User: This antibody Fv covers a largely helical face of UDP-glucose 4-epimerase from Trinickia, along with a neighbouring strand and loop.

Target: MALSGSIEGPGWHVSAHTASAPDGYACTVRVAHSGACGEFEHEFKHAVRHRVEREALLAALREGMMWIDHKMAQGFDF

Starting binder: VH: QVQLVQSGAEVKKPGSSVKVSCKASGGSYRFFSYEYSWVRQAPGQGLEWMGGIFIVLRLTNYAQKFQGRVTITADESTSTAYMELSSLRSEDTAVYYCARDSGKGALGVWGQGTTVTVSS VL: DIQMTQSPSSVSTSVGDRVTITCRASQDIYDVLAWYQQKPGKAPKLLIYDADELDSGVPSRFSGSGSGTDFTLTISTLQPEDFATYYCQQTLSDNPTFGGGTKVDIK

A model of the two together, with the target as the first chain:
């Protein structure tokens, strides 16, 4: 069974969901931002596999939040 | 650098309840993206995992030994986790630690501990 | 629940000695095993995660090995500050249990 979770902030949203893989759990991350300069959405795979599903989800969410932080603070920084 | 600061020592009578707080500071909005655990240690004894909370999943897990007596909660607005233990007995006398997952599946950040003494 | 059996329960040893502590899981936990150091009156400190990965700032004299059910923490050349109690913990399951601990004392 897949796990999903999301975190909301001022004008942004990060969500993730897990999937089973031979060597653990993979996770897909979605990031979204809506503000005065427009909206964006982006989806990517969390590169690291985790043996523990809940760790995969939390790590993926943290990566999504880092992406939002860098995007909002510096525009094009990853 | 996140720090976990716990509430002060408590002296309790058998049959009562105790609620220990654990405030994360320096952690900004990342508080809810980590698992927080409660671990206790009776005098002269080893570490005993009691339970943990995954705030983002609104999921709590409890060790079977404490099921029904322990309640773990979190207040996201104050970045504070709580552990409440009810129906206290003398053998619940221990130091209670909160700890946070380091992002590596292990407890890398620990509070200073809260001594709870249960005596008549 | 997964039981973690740690041995020995204590060891008396000298500065400079090689110390080996073992931890056995009651079922396969792959490499999902952590080691902690605890000194009297202080909170535990993470040393090793995923069986063999040193946490940031941990001296290289500490090493971990093993997978499956049998795990080992080694201190290659014991230093005065290494006298402490060491705990293993499996973190695979929803009830991440600790071993009983190994006290490393000065001889």
């Amino acid at each position: 069974m897949a796990l999903s979770g999301s975190i909301e902030g001022p004008g942004w949203h990060v969500s993730a969901h897990t999937a089973s893989a031979p060597d653990g759990y993979a996770c897909t991350v979605r990031v979204a931002h809506s503000g005065a300069c427009g909206e964006f959405e982006h989806e990517f795979k969390h590169a690291v596999r985790h043996r523990v599903e809940r760790e995969a989800l939390l790590a993926a969410l943290r990566e999504g939040m880092m992406w939002i932080d860098h995007k909002m603070a510096q525009g094009f920084d990853f | 650098q996140v720090q976990l600061v716990q509430s002060g020592a408590e002296v309790k009578k058998p049959g009562s309840s105790v609620k220990v707080s654990c405030k994360a500071s320096g952690g900004s909005y990342r508080f809810f993206s980590y698992e927080y655990s409660w671990v206790r240690q009776a005098p002269g004894q080893g570490l005993e995992w009691m339970g943990g909370i995954f705030i983002v999943l609104r999921l709590t897990n409890y060790a079977q030994k404490f099921q029904g007596r322990v309640t773990i909660t979190a207040d996201e607005s104050t970045s504070t986790a709580y552990m409440e233990l009810s129906s206290l007995r003398s053998e619940d006398t221990a130091v209670y630690y909160c700890a946070r997952d380091s992002g590596k599946g292990a407890l890398g950040v620990w509070g200073q501990g809260t001594t709870v003494t249960v005596s008549s | 629940d997964i039981q973690m059996t740690q041995s020995p329960s204590s060891v008396s040893t000298s500065v400079g000695d090689r110390v080996t502590i073992t931890c056995r899981a009651s079922q396969d936990i792959y490499d999902v095993l952590a080691w902690y150091q605890q000194k009297p009156g202080k909170a535990p400190k993470l040393l090793i995660y995923d069986a063999d990965e040193l946490d940031s700032g941990v001296p290289s004299r500490f090493s971990g090995s093993g997978s499956g059910t049998d795990f080992t923490l080694t201190i290659s050349t014991l230093q005065p500050e290494d006298f402490a109690t060491y705990y293993c913990q499996q973190t695979l399951s929803d009830n991440p249990t600790f071993g009983g601990g190994t006290k490393v004392d000065i001889k």

What holds them together?

Expert: All structures and binding outcomes here are computed, not measured. The heavy chain meets target I7 on the strand and a helical stretch from R54 to D69, while the light chain meets target R51 and R54. Numbering is sequential along each chain, and residues without a chain label are the target's.

User: Heavy-chain Y29 touches M65 and hydrogen-bonds to D69, light-chain L92 grazes R51, V52 and R54, and light-chain S93 makes a backbone hydrogen bond with R54. Does heavy-chain Y29L + light-chain L92V + S93F bind better or worse?

Expert: Worse, by prediction, so the start stays. The candidate has no reliable pose. Losing the tyrosine's hydrogen bond may matter, but the substitutions can't be separated.

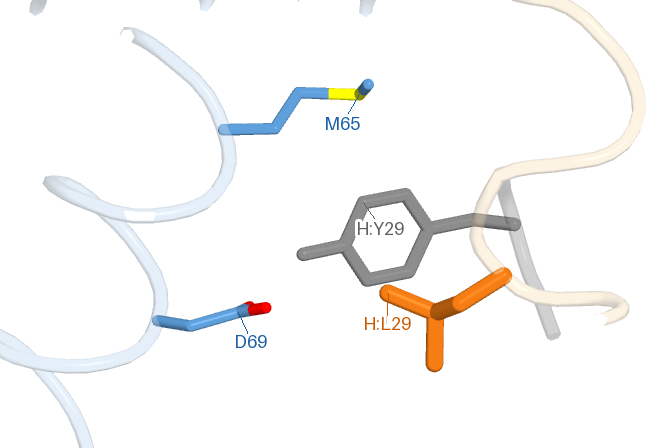
Heavy-chain Y29L overlaid on the earlier pose near M65 and D69, with the old side chain gray, the new one orange and target residues blue. Each close-up shows one of several predicted models, with close polar atoms joined by dashes; the text follows the consensus of the predictions, so the two can differ.

User: Heavy-chain F32 rests against I7 and M65. Is F32E worse at binding?

Expert: No, it's predicted to be better, and is kept. Glutamate retains only I7, but heavy-chain R30 gains I7 and a hydrogen bond to the E8 backbone, and heavy-chain L57 reaches L3. Removing the ring may let neighbours settle against the target.

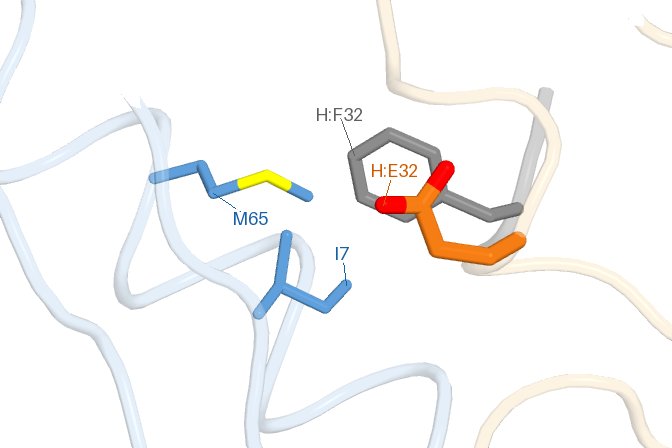
Heavy-chain F32E beside I7 and M65.

User: Heavy-chain R30 now touches I7, M65 and the E8 backbone, while heavy-chain G103 skims R62. Would R30H + G103D hurt the grip?

Expert: No, the predicted grip improves, and both carry forward. Histidine lies against W12 and M65, and aspartate forms a salt bridge with R62, though heavy-chain Y29 leaves M65. The charge pairing plausibly helps, but neither substitution is isolated.

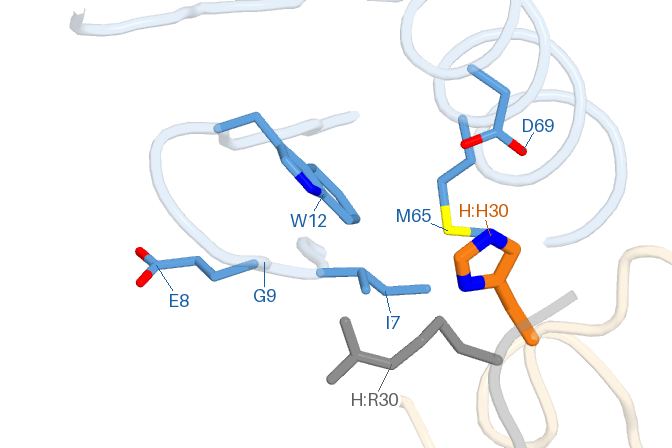
Heavy-chain R30H amid I7, E8, W12, M65 and D69.

User: Heavy-chain Y34 lies against R62. Does Y34M bind less well than the best design so far?

Expert: Yes, far less well in the model. Methionine still touches R62, and heavy-chain D101 gains a salt bridge there, but heavy-chain S33 loses its packing on R62 and heavy-chain V56 loses I7. A flat ring probably supports the arginine better than a flexible chain.

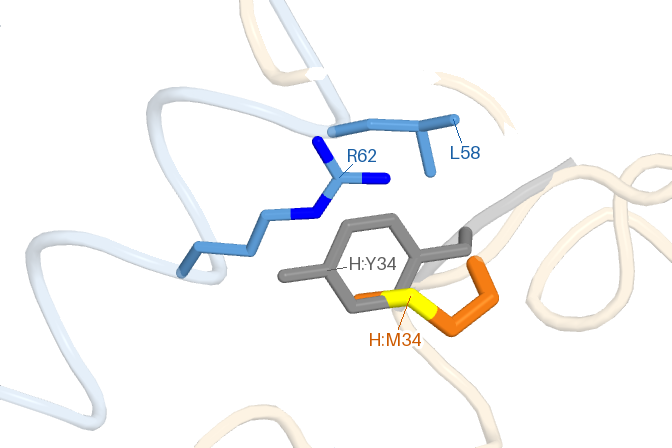
Heavy-chain Y34M with L58 and R62.

User: Besides heavy-chain Y34 on R62, heavy-chain F54 covers R54, L57 and L58, and light-chain L92 meets R51. Consider heavy-chain Y34W + F54I + light-chain L92Y. Does it raise, lower or preserve binding?

Expert: It raises predicted binding, so all three stay. Tryptophan keeps R62, tyrosine keeps R51, and isoleucine keeps R54 and L58. Light-chain V32 gains V52, and light-chain T91 adds a backbone hydrogen bond with R54. Aromatic faces may suit these arginines, though the credit is shared.

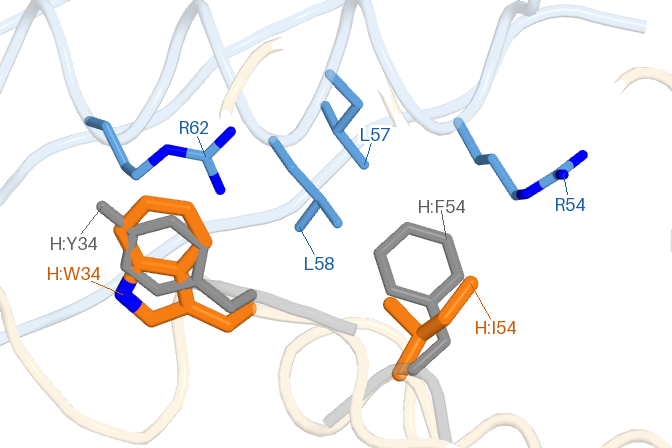
Heavy-chain F54I and Y34W with R54, L57, L58 and R62.

User: Light-chain Y30 touches R51, and light-chain V32 touches R51 and V52. Is Y30A + V32I a better or worse candidate to order?

Expert: Worse; predicted binding drops. Isoleucine keeps both contacts, but alanine holds none steadily. Light-chain Y92 also loses R51, and light-chain D94 its salt bridge with R54, suggesting the missing ring braced this patch.

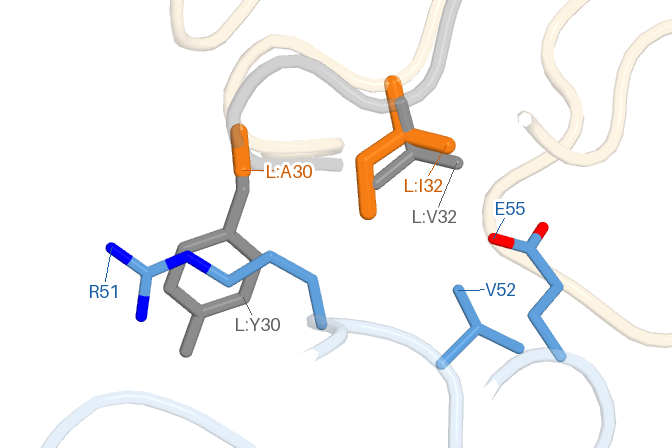
Light-chain V32I and Y30A near R51, V52 and E55.

User: Heavy-chain Y29 now sits on M66, and light-chain Y92 on R51. Is heavy-chain Y29F + light-chain Y92R worse at binding?

Expert: Yes, it's modelled as worse. Phenylalanine spreads across R62, M65 and M66, but the arginine only brushes V52 and R54. Placing positive charge near target arginines may cost, as may losing the heavy-chain hydroxyl.

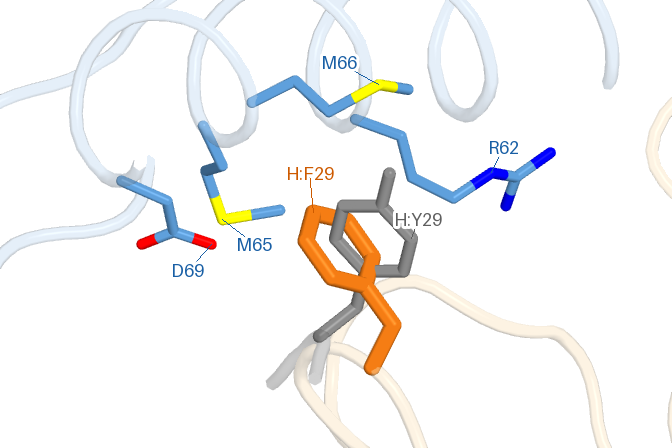
Heavy-chain Y29F with R62, M65, M66 and D69.

User: Heavy-chain E32 touches I7, heavy-chain D103 pairs with R62, and light-chain S93 bonds with R54. Would heavy-chain E32L + D103G + light-chain S93I hurt the grip?

Expert: Yes, it is expected to weaken binding. Leucine keeps I7, but the salt bridge and backbone hydrogen bond disappear, and heavy-chain D101 sits near the like-charged E55. These polar costs probably outweigh the packing that heavy-chain Y29 and H30 gain.

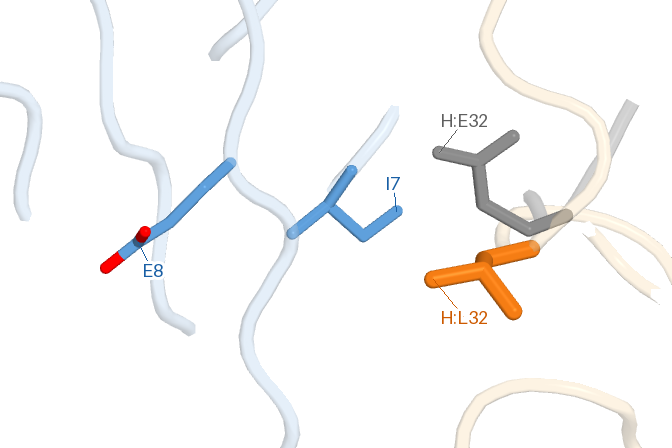
Heavy-chain E32L beside I7 and E8.

User: Heavy-chain Y29 meets M66, heavy-chain E35 salt-bridges R54, and light-chain Y92 meets R51. Does heavy-chain Y29T + E35L + light-chain Y92F bind less well?

Expert: Yes, less well, by prediction. Phenylalanine keeps R51, but threonine has no stable contact, leucine only grazes L58, and heavy-chain I54 loses R54. Removing an acidic partner of R54 is one likely cost.

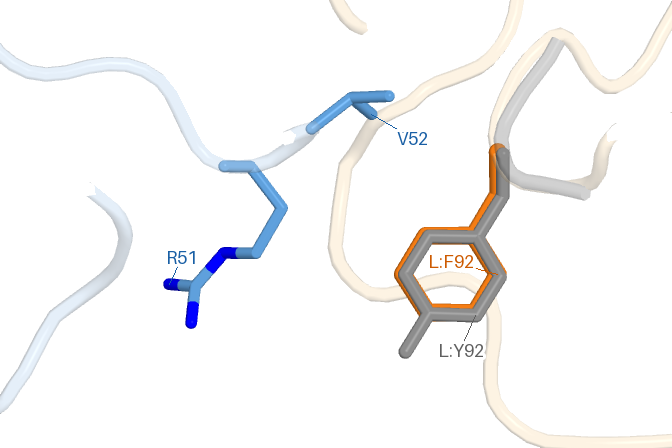
Light-chain Y92F beside R51 and V52.

User: Heavy-chain I54 touches R54 and L58, and light-chain D94 salt-bridges R54. What does heavy-chain I54T + light-chain D94Y do to binding?

Expert: It roughly preserves predicted binding, and the best design so far stands. Threonine keeps only L58, and light-chain T91 loses its hydrogen bond. The tyrosine and heavy-chain E35 now pack against R54, perhaps offsetting the lost salt bridge.

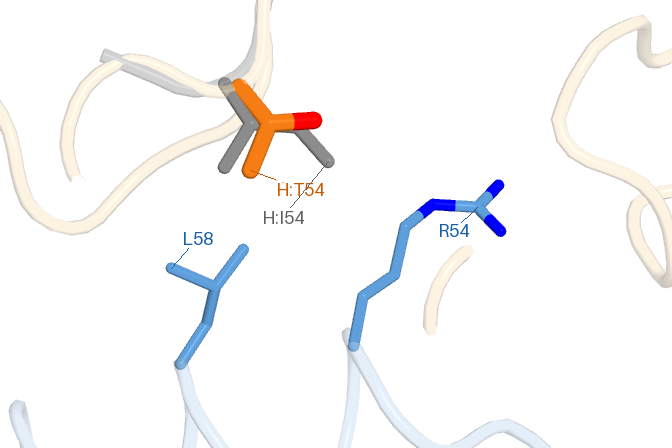
Heavy-chain I54T with R54 and L58.

User: Heavy-chain S28 has no lasting target contact. Does S28T bind better or worse?

Expert: Neither; the prediction is about the same, and it isn't kept. Threonine makes no lasting contact either, which probably explains the tolerance.

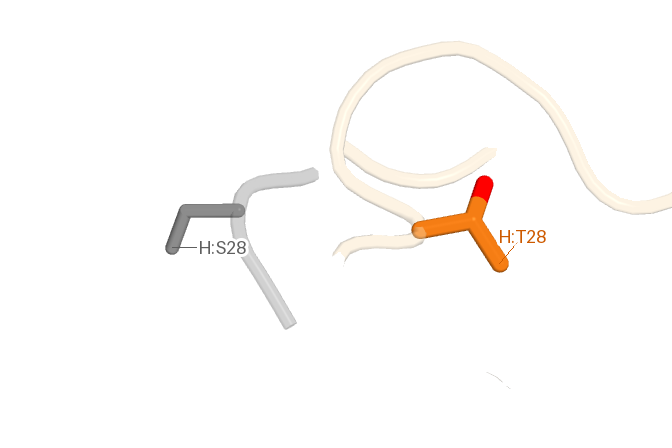
Heavy-chain S28T, with the old binder overlaid on the new pose and no target residue close enough to draw.

User: Heavy-chain S33 touches R62 and shares a backbone hydrogen bond with it. Is S33W worse at binding?

Expert: Yes, far worse in the model. Tryptophan keeps that bond and adds I7 and M65, but heavy-chain H30 loses M65, heavy-chain E32 loses I7, and light-chain T91 loses its bond with R54. The bulky ring seems to displace its neighbours.

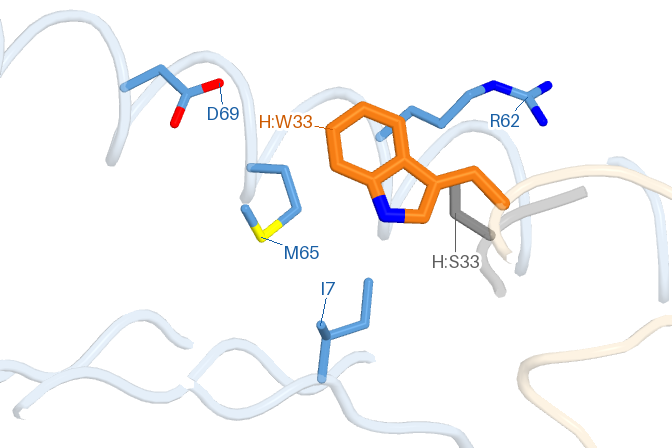
Heavy-chain S33W among I7, R62, M65 and D69.

User: With heavy-chain S33 on R62 and light-chain V32 on R51 and V52, would heavy-chain S33R + light-chain V32A hurt the grip?

Expert: Yes, predicted binding weakens sharply, and no dependable pose emerges. Arginine beside R62 may be repelled, and alanine offers less packing surface, but either explanation is tentative.

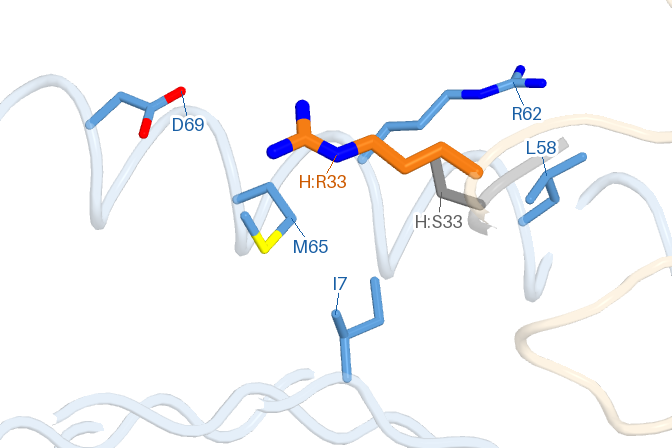
Heavy-chain S33R near I7, L58, R62, M65 and D69.

User: Heavy-chain E32 touches I7, and light-chain Y92 touches R51. Does heavy-chain E32R + light-chain Y92H bind less well?

Expert: No, about as well by prediction, though it isn't adopted. Arginine keeps I7, hydrogen-bonds to the S6 backbone and salt-bridges E8, while the new histidine barely reaches R51, V52 and R54. Gains and losses may cancel.

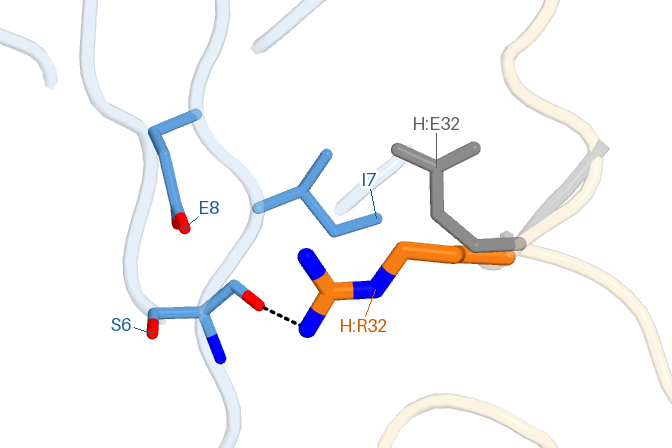
Heavy-chain E32R with S6, I7 and E8.

User: Heavy-chain V56 nestles against S6, I7 and L61, and light-chain Y30 against R51. Consider heavy-chain V56Q + light-chain Y30D. Which way does binding move?

Expert: Predicted binding falls steeply, with no trustworthy pose. Glutamine puts a polar group into a mostly greasy spot, and aspartate removes the ring beside R51. Either could be responsible.

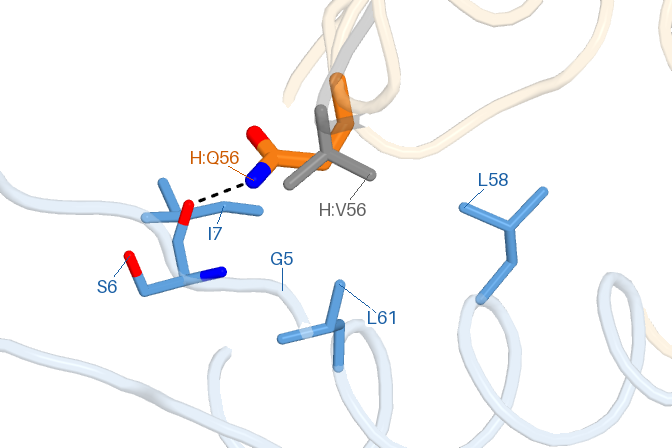
Heavy-chain V56Q near G5, S6, I7, L58 and L61.

User: Heavy-chain S33 contacts R62, and heavy-chain L57 contacts target L57. Is heavy-chain S33L + L57I a better or worse candidate to order?

Expert: Better; predicted binding improves, and both are kept. Leucine holds the backbone hydrogen bond and packs against I7, L61, R62 and M65, while isoleucine keeps target L57. Leucine probably fills the hollow without tryptophan's crowding, though it isn't tested alone.

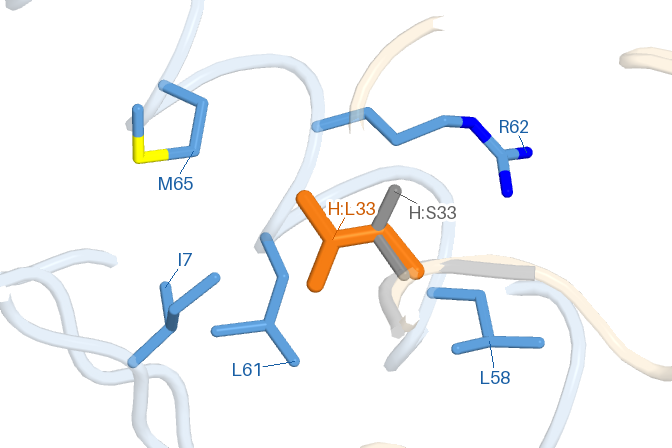
Heavy-chain S33L among I7, L58, L61, R62 and M65.

User: Which design comes out best, and what does this target want?

Expert: The best carries heavy-chain R30H + F32E + S33L + Y34W + F54I + L57I + G103D and light-chain L92Y. It is predicted to bind far better than the start, with a confidently modelled interface.

Final binder: VH: QVQLVQSGAEVKKPGSSVKVSCKASGGSYHFELWEYSWVRQAPGQGLEWMGGIIIVIRLTNYAQKFQGRVTITADESTSTAYMELSSLRSEDTAVYYCARDSDKGALGVWGQGTTVTVSS VL: DIQMTQSPSSVSTSVGDRVTITCRASQDIYDVLAWYQQKPGKAPKLLIYDADELDSGVPSRFSGSGSGTDFTLTISTLQPEDFATYYCQQTYSDNPTFGGGTKVDIK

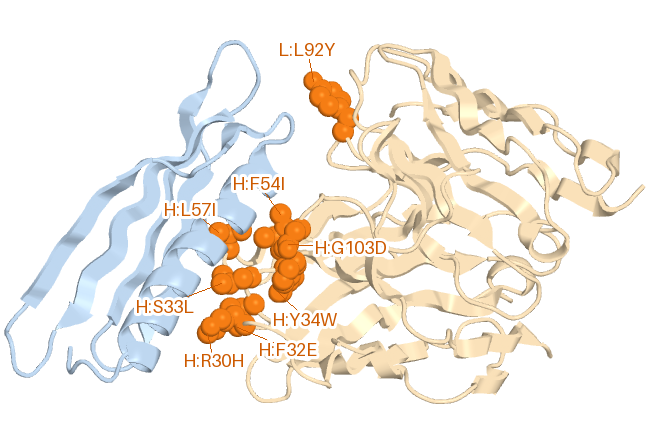
The final complex, with the target pale blue, the binder pale orange and side chains that differ from the start as orange spheres.

The predictions favor rings and acids around the target's arginines: heavy-chain W34 and D103 at R62, light-chain Y30 and Y92 at R51, and heavy-chain E35 at R54. Light-chain T91 and S93 add backbone hydrogen bonds with R54, and light-chain D94 a salt bridge that may be replaceable.

They favor medium-sized aliphatic side chains at heavy-chain 33, 54, 56 and 57, covering target I7, L57, L58, L61 and M65. Heavy-chain Y29 and H30 combine methionine packing with hydrogen bonds to D69, while heavy-chain 28 and 32 look more tolerant.

They disfavor tryptophan at heavy-chain 33 and methionine at heavy-chain 34. Less certainly, since these come in combinations, they argue against arginine beside target arginines, a polar heavy-chain 56, and losing the tyrosine at heavy-chain 29 or light-chain 30.